Designing a nanobody against a phospholipid synthase

The target is phosphatidylserine/phosphatidylglycerophosphate/cardiolipin synthase.

Target sequence: MTTFAIDGVRINPATDRVTHVRWAPVDLRTHEWLSPTAIVEVAEVVRAIHAGDVGWSLFTLGGARFLGPKIKIVTHTNGPDGIDTEDPDGSVEKSMDDLPQV

Starting nanobody, numbered sequentially along the chain: QVQLVESGGGSVQAGGSLRLSCAASGYPVSRLHVAWFRQAPGKGDERVAVILMKNGLINYADSVKGRFTISQDNAKNTVYLQMNSLKPEDTALYYCASAPRLSEGGSYDNWGQGTQVTVSS

Here is the predicted structure of the unmutated complex.
């Protein structure tokens, strides 16, 4: 199991779908990157989660880094699977569209 | 609760222009995704423009690209739809909708009542 973070996204506004992310393995205790970040297609994130890896959104506020919601897979009826942030009771305010564009 | 009120509709001759306003209350528009929809007689709803306010991304329907422009004035808590080079087929009830987060498939939490636009030839 590898833990990764996503700190940036590319969204196609015609479909409201995430197409790419900026990601890397992250230390959950320090919130520091364990390797350099890379921009990858969302399919790579979906494969990582299916392989048992766990992802988190990562936000920067005032120069400090904060973990946001976990990353979940979204199943599409007309296309490849995608991702979104978990919001199990509708109360979480931070989501994919709050991350910087890449 | 977010409330959305449209204005600026009316009648205009083909080739004319109108600017629609979607005034929001109860929540900052800068924290919303806002879309304009239209419903023409005998047709389903069409999303004509969207602005993802949190990241600034904009999309237009092919039928209005180059003629319509979505914009915002956060000080007035308002989103605009500038409609130029209007055609009779643009005749519809125009309404705005908002959501606080990314809405795959066009699911919106709040809807306005709409403003009628009529374009005569």
């Amino acid at each position: 199991m590898t833990t990764f973070a996503i700190d940036g996204v590319r969204i196609n506004p015609a479909t409201d779908r995430v197409t790419h992310v900026r990601w890397a393995p992250v230390d959950l205790r320090t919130h520091e990157w364990l390797s350099p970040t890379a921009i990858v297609e969302v399919a790579e994130v979906v494969r990582a989660i299916h392989a048992g890896d766990v992802g988190w959104s990562l936000f920067t506020l005032g120069g400090a880094r904060f973990l946001g919601p976990k990353i979940k897979i979204v199943t599409h009826t007309n296309g490849p699977d995608g991702i979104d942030t978990e919001d199990p009771d509708g109360s979480v305010e931070k989501s994919m569209d709050d991350l910087p564009q890449v | 609760q977010v409330q959305l009120v449209e204005s600026g509709g009316g009648s205009v001759q083909a080739g004319g222009s109108l600017r629609l306003s979607c005034a929001a209350s109860g929540y900052p528009v800068s924290r919303l995704h806002v879309a304009w929809f239209r419903q023409a007689p005998g047709k389903g709803d069409e999303r004509v423009a969207v602005i993802l306010m949190k990241n600034g991304l904009i999309n237009y329907a092919d039928s209005v690209k180059g003629r319509f422009t979505i914009s915002q004035d956060n000080a007035k808590n308002t989103v605009y739809l500038q409609m130029n080079s209007l055609k009779p087929e643009d005749t519809a009830l125009y309404y705005c909708a908002s959501a606080p987060r990314l809405s795959e498939g066009g699911s919106y939490d709040n809807w306005g009542q709409g403003t009628q636009v009529t374009v005569s030839s």

The structures and binding changes described here are computed from models of the interface rather than measured.

What happens when P100Y and S103K enter the binder's CDR3 loop together? The step is predicted to be beneficial. Pro100 has no lasting contact with the target, while Tyr100 grazes the target's Asp97. Lys103, like the serine before it, only brushes the target's Asp16. A positive charge near that aspartate may help, but such light contacts explain little, and this step cannot separate the substitutions. Both are carried forward.

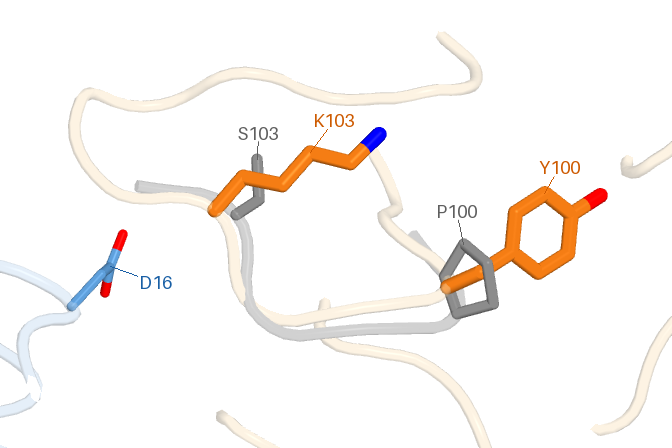
S103K and P100Y with the target's Asp16, showing old side chains in gray, new ones in orange and target residues in blue. Only one of the repeated predictions is pictured each time, with dashes for its possible hydrogen bonds; the text counts only contacts that most of the models share.

How does L102F, in the same loop, fare? It brings a predicted gain and is kept. Leu102 rests against the target's Ile11, Asp16 and Asp97, and Phe102 adds Val18 and Met96 to these partners. The larger ring probably fills more of the space between the target's strand and helix residues.

The surroundings shift too. The backbone hydrogen bond from binder position 102 moves from the target's Asp97 to Ser95, and the binder's Glu104 gains contacts with the target's Val74, Ile83 and Asp84. Meanwhile, the binder's Leu52 leaves the target's Pro13, and its Lys54 loses a salt bridge to the target's Asp97.

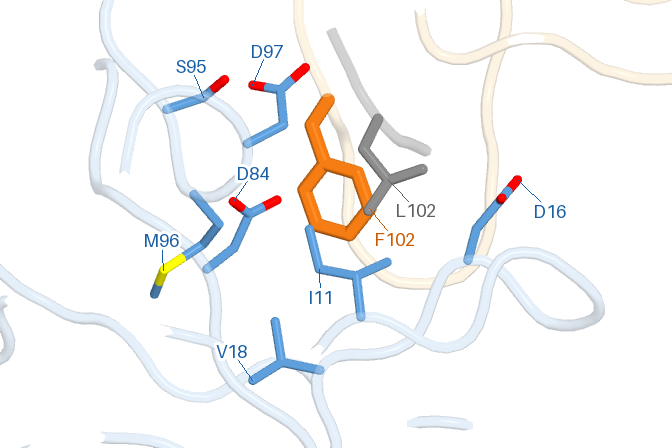
L102F among the target's Ile11, Asp16, Val18, Met96 and Asp97.

What does K54Q do in CDR2? The result is a large predicted loss. Lys54 lies against the target's Asp97 and Asp98, forms a salt bridge with Asp98 and hydrogen bonds to the backbone of Glu93. Gln54 finds no stable partner. Glutamine is polar but uncharged, so this acidic stretch of helix appears to need the positive charge. Lys54 stays.

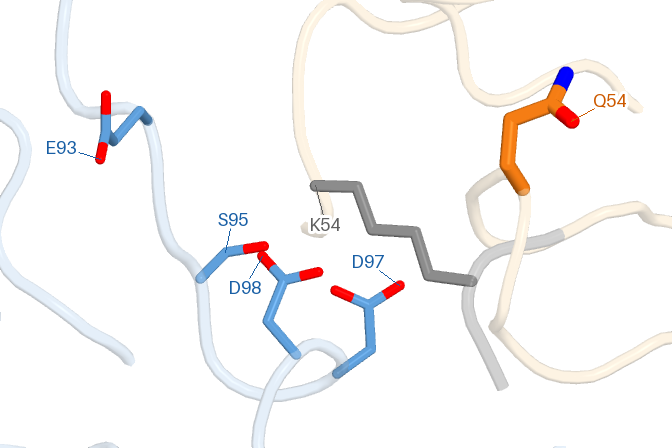
K54Q beside the target's Glu93, Ser95, Asp97 and Asp98.

What about L57Y in CDR2, combined with F102L and G105W in CDR3? The step is predicted to be strongly deleterious and is discarded. In the best design so far, Leu57 covers the target's Ile11 and Pro13, and Gly105 shares a backbone-to-backbone hydrogen bond with the target's Asp16. The variant cannot be placed reliably on the target, so its contacts are unknown. It undoes the favorable Phe102, though either new aromatic residue could also contribute.

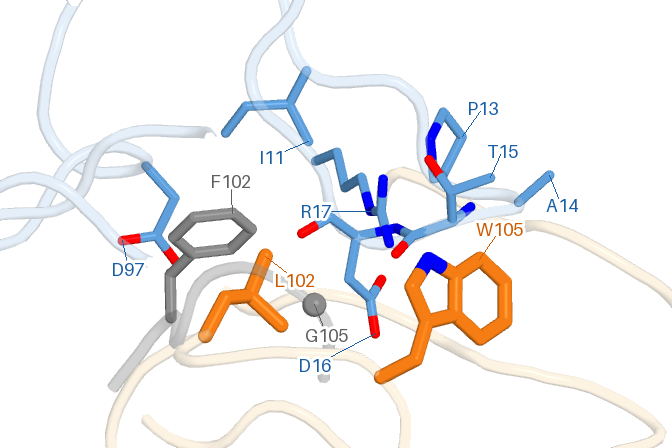
F102L and G105W laid onto the earlier design's pose, near the target's Ile11, Asp16, Arg17 and Asp97.

What follows from K103S, which restores the starting serine? A large loss is predicted, so Lys103 remains. The lysine only skims the target's Asp16 and Asp84, yet with serine the model finds no convincing binding arrangement. Direct contacts do not explain an effect this size. Attraction between opposite charges acts at a distance, however, and may be what makes lysine valuable in this version of the loop.

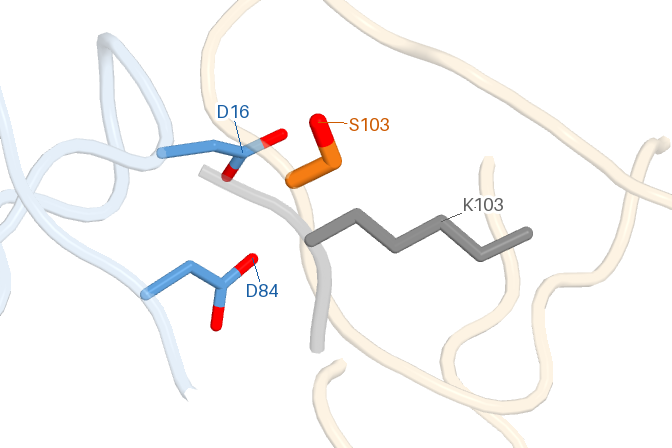
K103S overlaid on the earlier pose, with the target's Asp16 and Asp84.

How does the design respond to G106E, further along CDR3? The substitution is predicted to be highly deleterious and is dropped. Gly106 sits just within reach of the target's Asp16, and the glutamate variant has no dependable modelled position. Glutamate could repel that aspartate, or the loop may need the small size and backbone freedom of glycine.

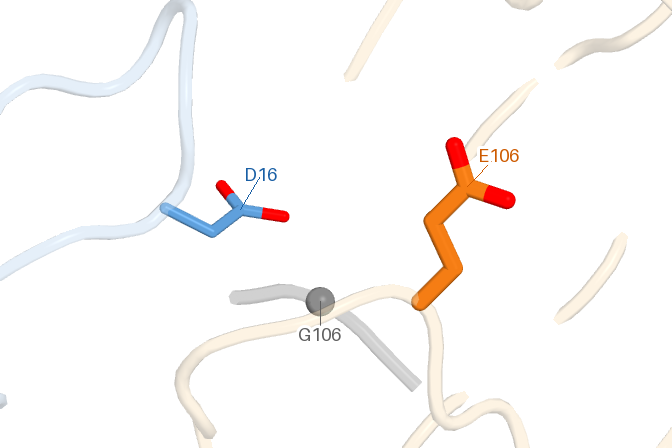
G106E superimposed on the earlier pose, next to the target's Asp16.

What is the effect of F102M? It gives a large predicted loss, and Phe102 is retained. The ring nestles among the target's Ile11, Val18 and Met96, also meeting Asp16 and Asp97, whereas the methionine variant yields no trustworthy complex. Methionine and leucine are both hydrophobic and both do worse than phenylalanine, which suggests that the site favors a broad, rigid ring.

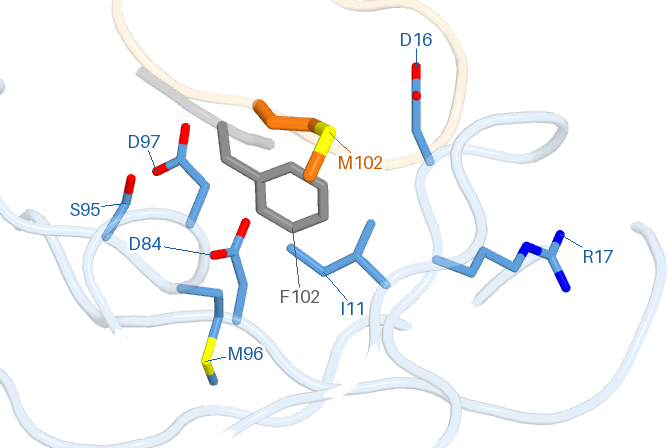
F102M placed on the earlier pose, among the target's Ile11, Asp16, Met96 and Asp97.

And N55G in CDR2, paired with G106D in CDR3? Together they are predicted to be strongly deleterious, and neither is adopted. Asn55 leans on the target's Gln101 and Gly106 lies near the target's Asp16, but the variant's placement is too uncertain to show new contacts. Another acid at binder position 106 echoes the G106E result, although losing the Asn55 side chain may matter as well.

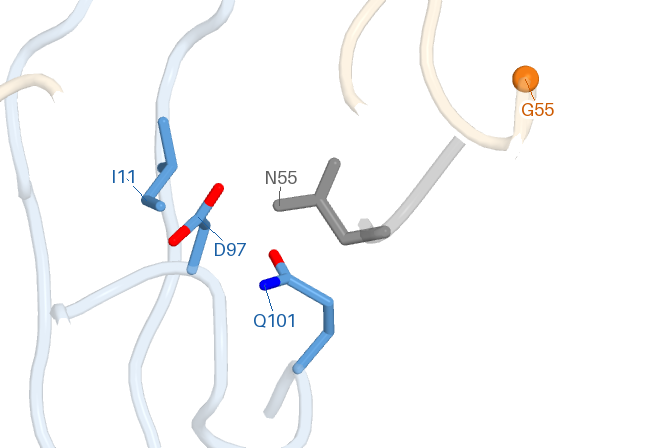
N55G laid onto the earlier pose, with the target's Ile11, Asp97 and Gln101.

What does G105L do on its own? The model predicts a large loss, leaving Gly105 in place. This glycine hydrogen bonds through its backbone to the backbone of the target's Asp16, which brings the chains close together. The leucine variant has no reliable fit. A bulky side chain plausibly obstructs that approach or reshapes the loop, a reading that also fits the earlier step containing G105W.

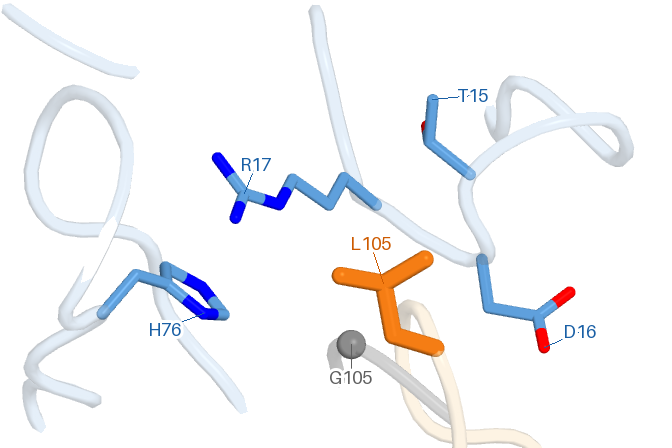
G105L overlaid on the earlier pose, near the target's Thr15, Asp16, Arg17 and His76.

How do the neighboring CDR3 substitutions K103L and E104G perform? They produce a large predicted loss and are set aside. Glu104 stretches along the target's Arg17, Val74, His76 and Gly82 to Asp84, with hydrogen bonds to His76, Asp84 and the backbone of Val18. The variant lacks both this side chain and the Lys103 charge, and the model cannot settle on where it binds. Either removal could be responsible.

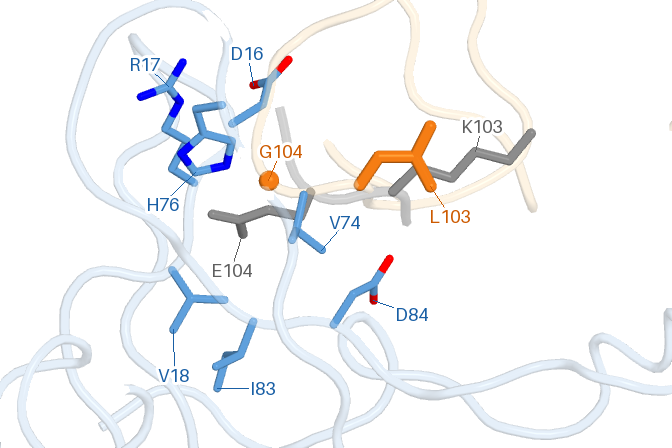
E104G and K103L with the target's Asp16, Arg17, Val18, His76 and Asp84.

What comes of N55Y in CDR2? It is predicted to be highly deleterious, so the best design so far keeps Asn55. The asparagine sits against the target's Gln101, while the tyrosine variant gives no credible interface to inspect. A large, stiff ring may fit poorly in a place that accommodates a slim amide.

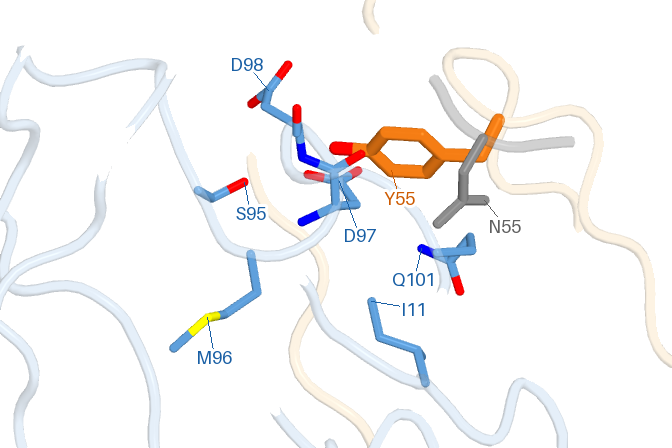
N55Y superimposed on the earlier pose, beside the target's Ile11, Asp97, Asp98 and Gln101.

How does CDR3 take F102I, G106L and Y108H at once? The step brings a large predicted loss, and none of the three is kept. Phe102 is closely surrounded by target residues, while Gly106 and Tyr108 only graze the target's Asp16. The variant's position is too doubtful to reveal new contacts. The outcome is consistent with a preference for a ring at binder position 102 and glycine at 106, but the blame cannot be pinned on one substitution.

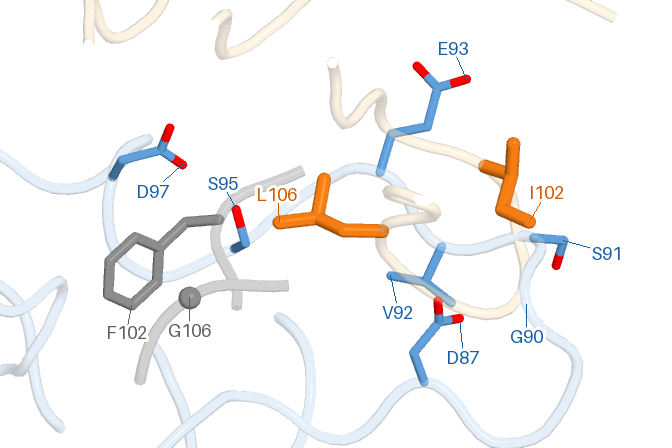
F102I and G106L laid onto the earlier pose, with the target's Asp87, Glu93, Ser95 and Asp97.

What if the binder takes R101L in CDR3? A large predicted loss follows, and the arginine stays. The binder's Arg101 forms a salt bridge with the target's Asp84, hydrogen bonds to Thr85 and its backbone, and rests on Ser95. The leucine variant cannot be positioned with confidence. Its side chain offers neither charge nor hydrogen bond donors, which likely makes it a poor match for this polar patch.

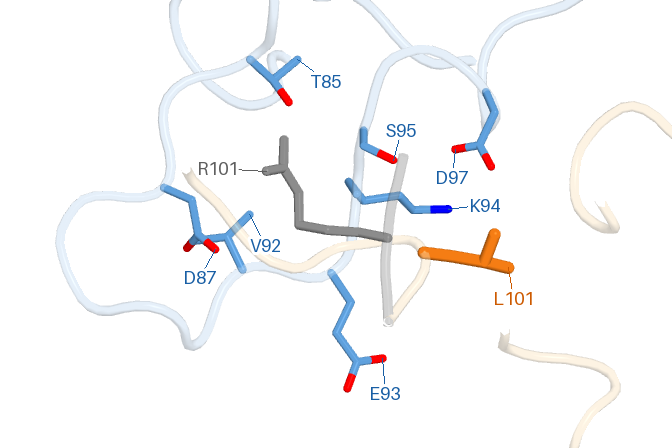
R101L overlaid on the earlier pose, near the target's Thr85, Asp87, Ser95 and Asp97.

What do V29I in CDR1, N55Q in CDR2 and E104D in CDR3 do together? They are predicted to be beneficial, and all three are carried forward. Neither valine nor isoleucine at binder position 29 makes a lasting contact. Gln55, one carbon longer than asparagine, keeps the contact with the target's Gln101, reaches Ile11 and hydrogen bonds to both the side chain and the backbone of Asp97.

The shorter Asp104 gives up glutamate's contacts with the target's Val74 and Gly82 to Asp84, but gains a salt bridge with Arg17 and retains the hydrogen bonds to His76 and the backbone of Val18. Elsewhere, the binder's Leu52 returns to the target's Pro13, and the binder's Lys54 recovers its salt bridge with the target's Asp97. The new polar links are a plausible source of the gain, though no single substitution can be credited.

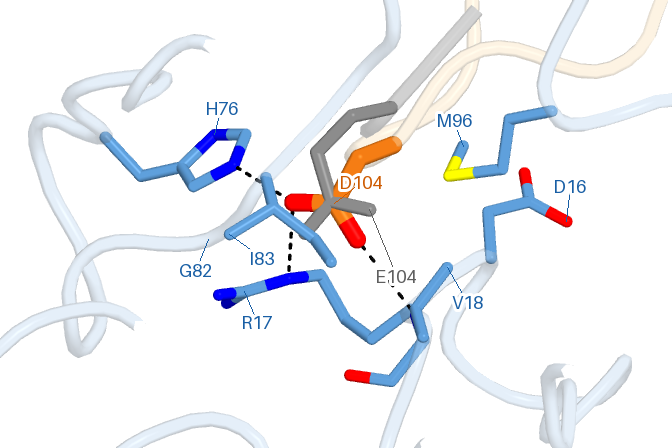
E104D with the target's Arg17, Val18, His76, Gly82 and Ile83.

Where does L52S in CDR2 lead? It is predicted to be strongly deleterious, so Leu52 is retained. The leucine lies against the target's Pro13, whereas serine manages only a glancing contact with the target's Asp97. The binder's Gln55 and Leu57 also come away from the target's Ile11, although Gln55 picks up a hydrogen bond to the target's Gln101. Leucine seems both to cover a hydrophobic patch and to hold its neighbors against it.

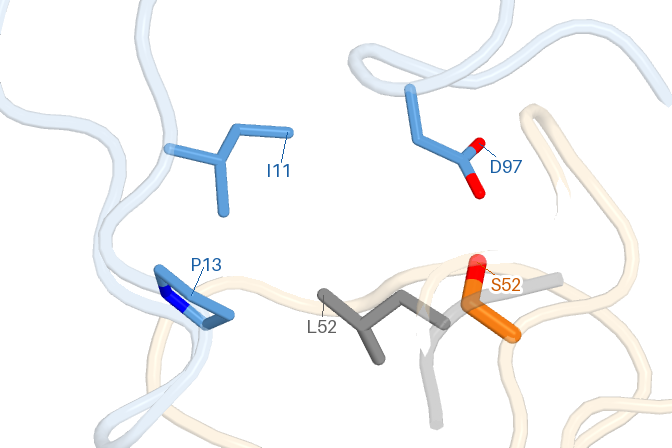
L52S beside the target's Ile11, Pro13 and Asp97.

What does K54Y change? The outcome is a large predicted loss, and Lys54 stays. In the best design so far, this lysine forms salt bridges with the target's Asp97 and Asp98. With tyrosine, no dependable complex emerges. Both uncharged replacements, glutamine and tyrosine, do badly despite their different shapes, which strengthens the case that the charge matters.

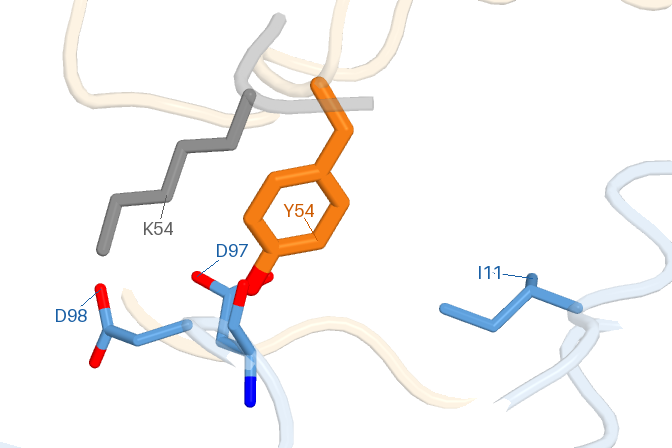
K54Y placed on the earlier pose, next to the target's Ile11, Asp97 and Asp98.

How does Q55N fare alongside R101H and G105Y? The combination is predicted to be highly deleterious and is dropped, with the variant's placement left uncertain. It shortens the Gln55 side chain that reaches the target's Ile11 and Asp97, and swaps the arginine paired with the target's Asp84 for a shorter, mostly neutral histidine. It also puts a ring where Gly105 meets the backbone of the target's Asp16. Each could hurt, and this step cannot tell them apart.

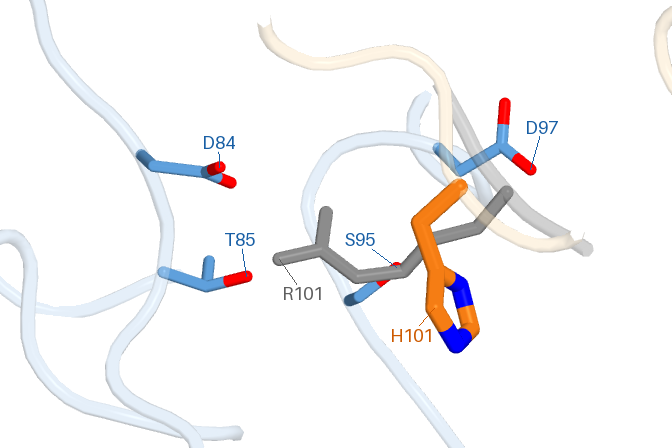
R101H superimposed on the earlier pose, with the target's Asp84, Thr85, Ser95 and Asp97.

What about N59S in CDR2 with F102V and D104E in CDR3? A large loss is predicted, and the step is not kept. Ser59 touches the target's Pro13 and Ala14, as asparagine does. Glu104 preserves aspartate's salt bridge and hydrogen bonds while adding contacts with the target's Val74 and Asp84. Val102, however, meets only the target's Asp16 and Asp97, losing Ile11, Arg17, Val18 and Met96.

The binder's Gly105 also loses its backbone hydrogen bond, and its Lys54 and Leu57 no longer press against the target's Asp97 and Ile11, respectively. The smaller side chain at binder position 102 is the likeliest cause, though it is not tested alone.

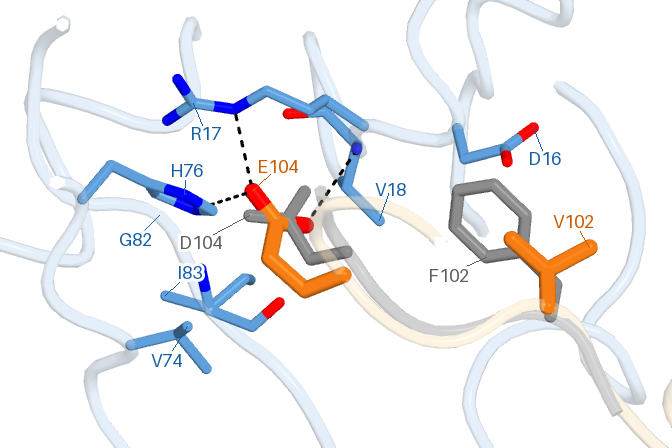
D104E and F102V with the target's Asp16, Arg17, Val18, Val74 and His76.

The best design overall carries V29I, N55Q, P100Y, L102F, S103K and E104D. It represents a large predicted gain over the starting nanobody, and its interface is modelled with confidence.

Final sequence: QVQLVESGGGSVQAGGSLRLSCAASGYPISRLHVAWFRQAPGKGDERVAVILMKQGLINYADSVKGRFTISQDNAKNTVYLQMNSLKPEDTALYYCASAYRFKDGGSYDNWGQGTQVTVSS

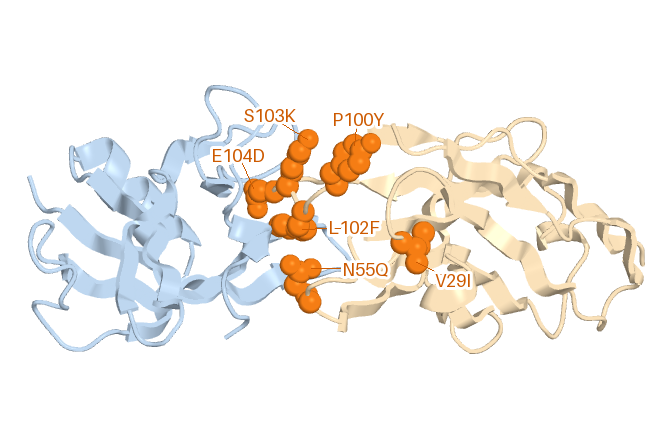
The whole final complex, with the target in pale blue, the binder in pale orange and the side chains that differ from the start as orange spheres.

The predictions favor a binder that sets a hydrophobic core within a rim of matched charges. At the center, phenylalanine at binder position 102 lies among the target's Ile11, Val18 and Met96, while Leu52 and Leu57 cover the target's Pro13 and its surroundings. Positive side chains suit the acidic rim, with Lys54 facing the target's Asp97 and Asp98, Arg101 facing the target's Asp84, and Lys103 favored despite little direct contact. An acid at binder position 104 complements the target's Arg17 and His76, and Gln55 supplies hydrogen bonds to the target's Asp97, though the gain with Asp104 and Gln55 comes from a combined step. The binder's His33 and Arg47, never varied, engage the target's Asp97 and Asp16, respectively.

The same predictions argue against neutralizing the positive charges at binder positions 54, 101 and 103, trading the ring at 102 for a nonaromatic side chain, or putting a small polar residue at 52 or a bulky ring at 55. They also favor keeping glycine at 105 and 106, next to the target's Asp16, where every variant with an added side chain gives a large predicted loss.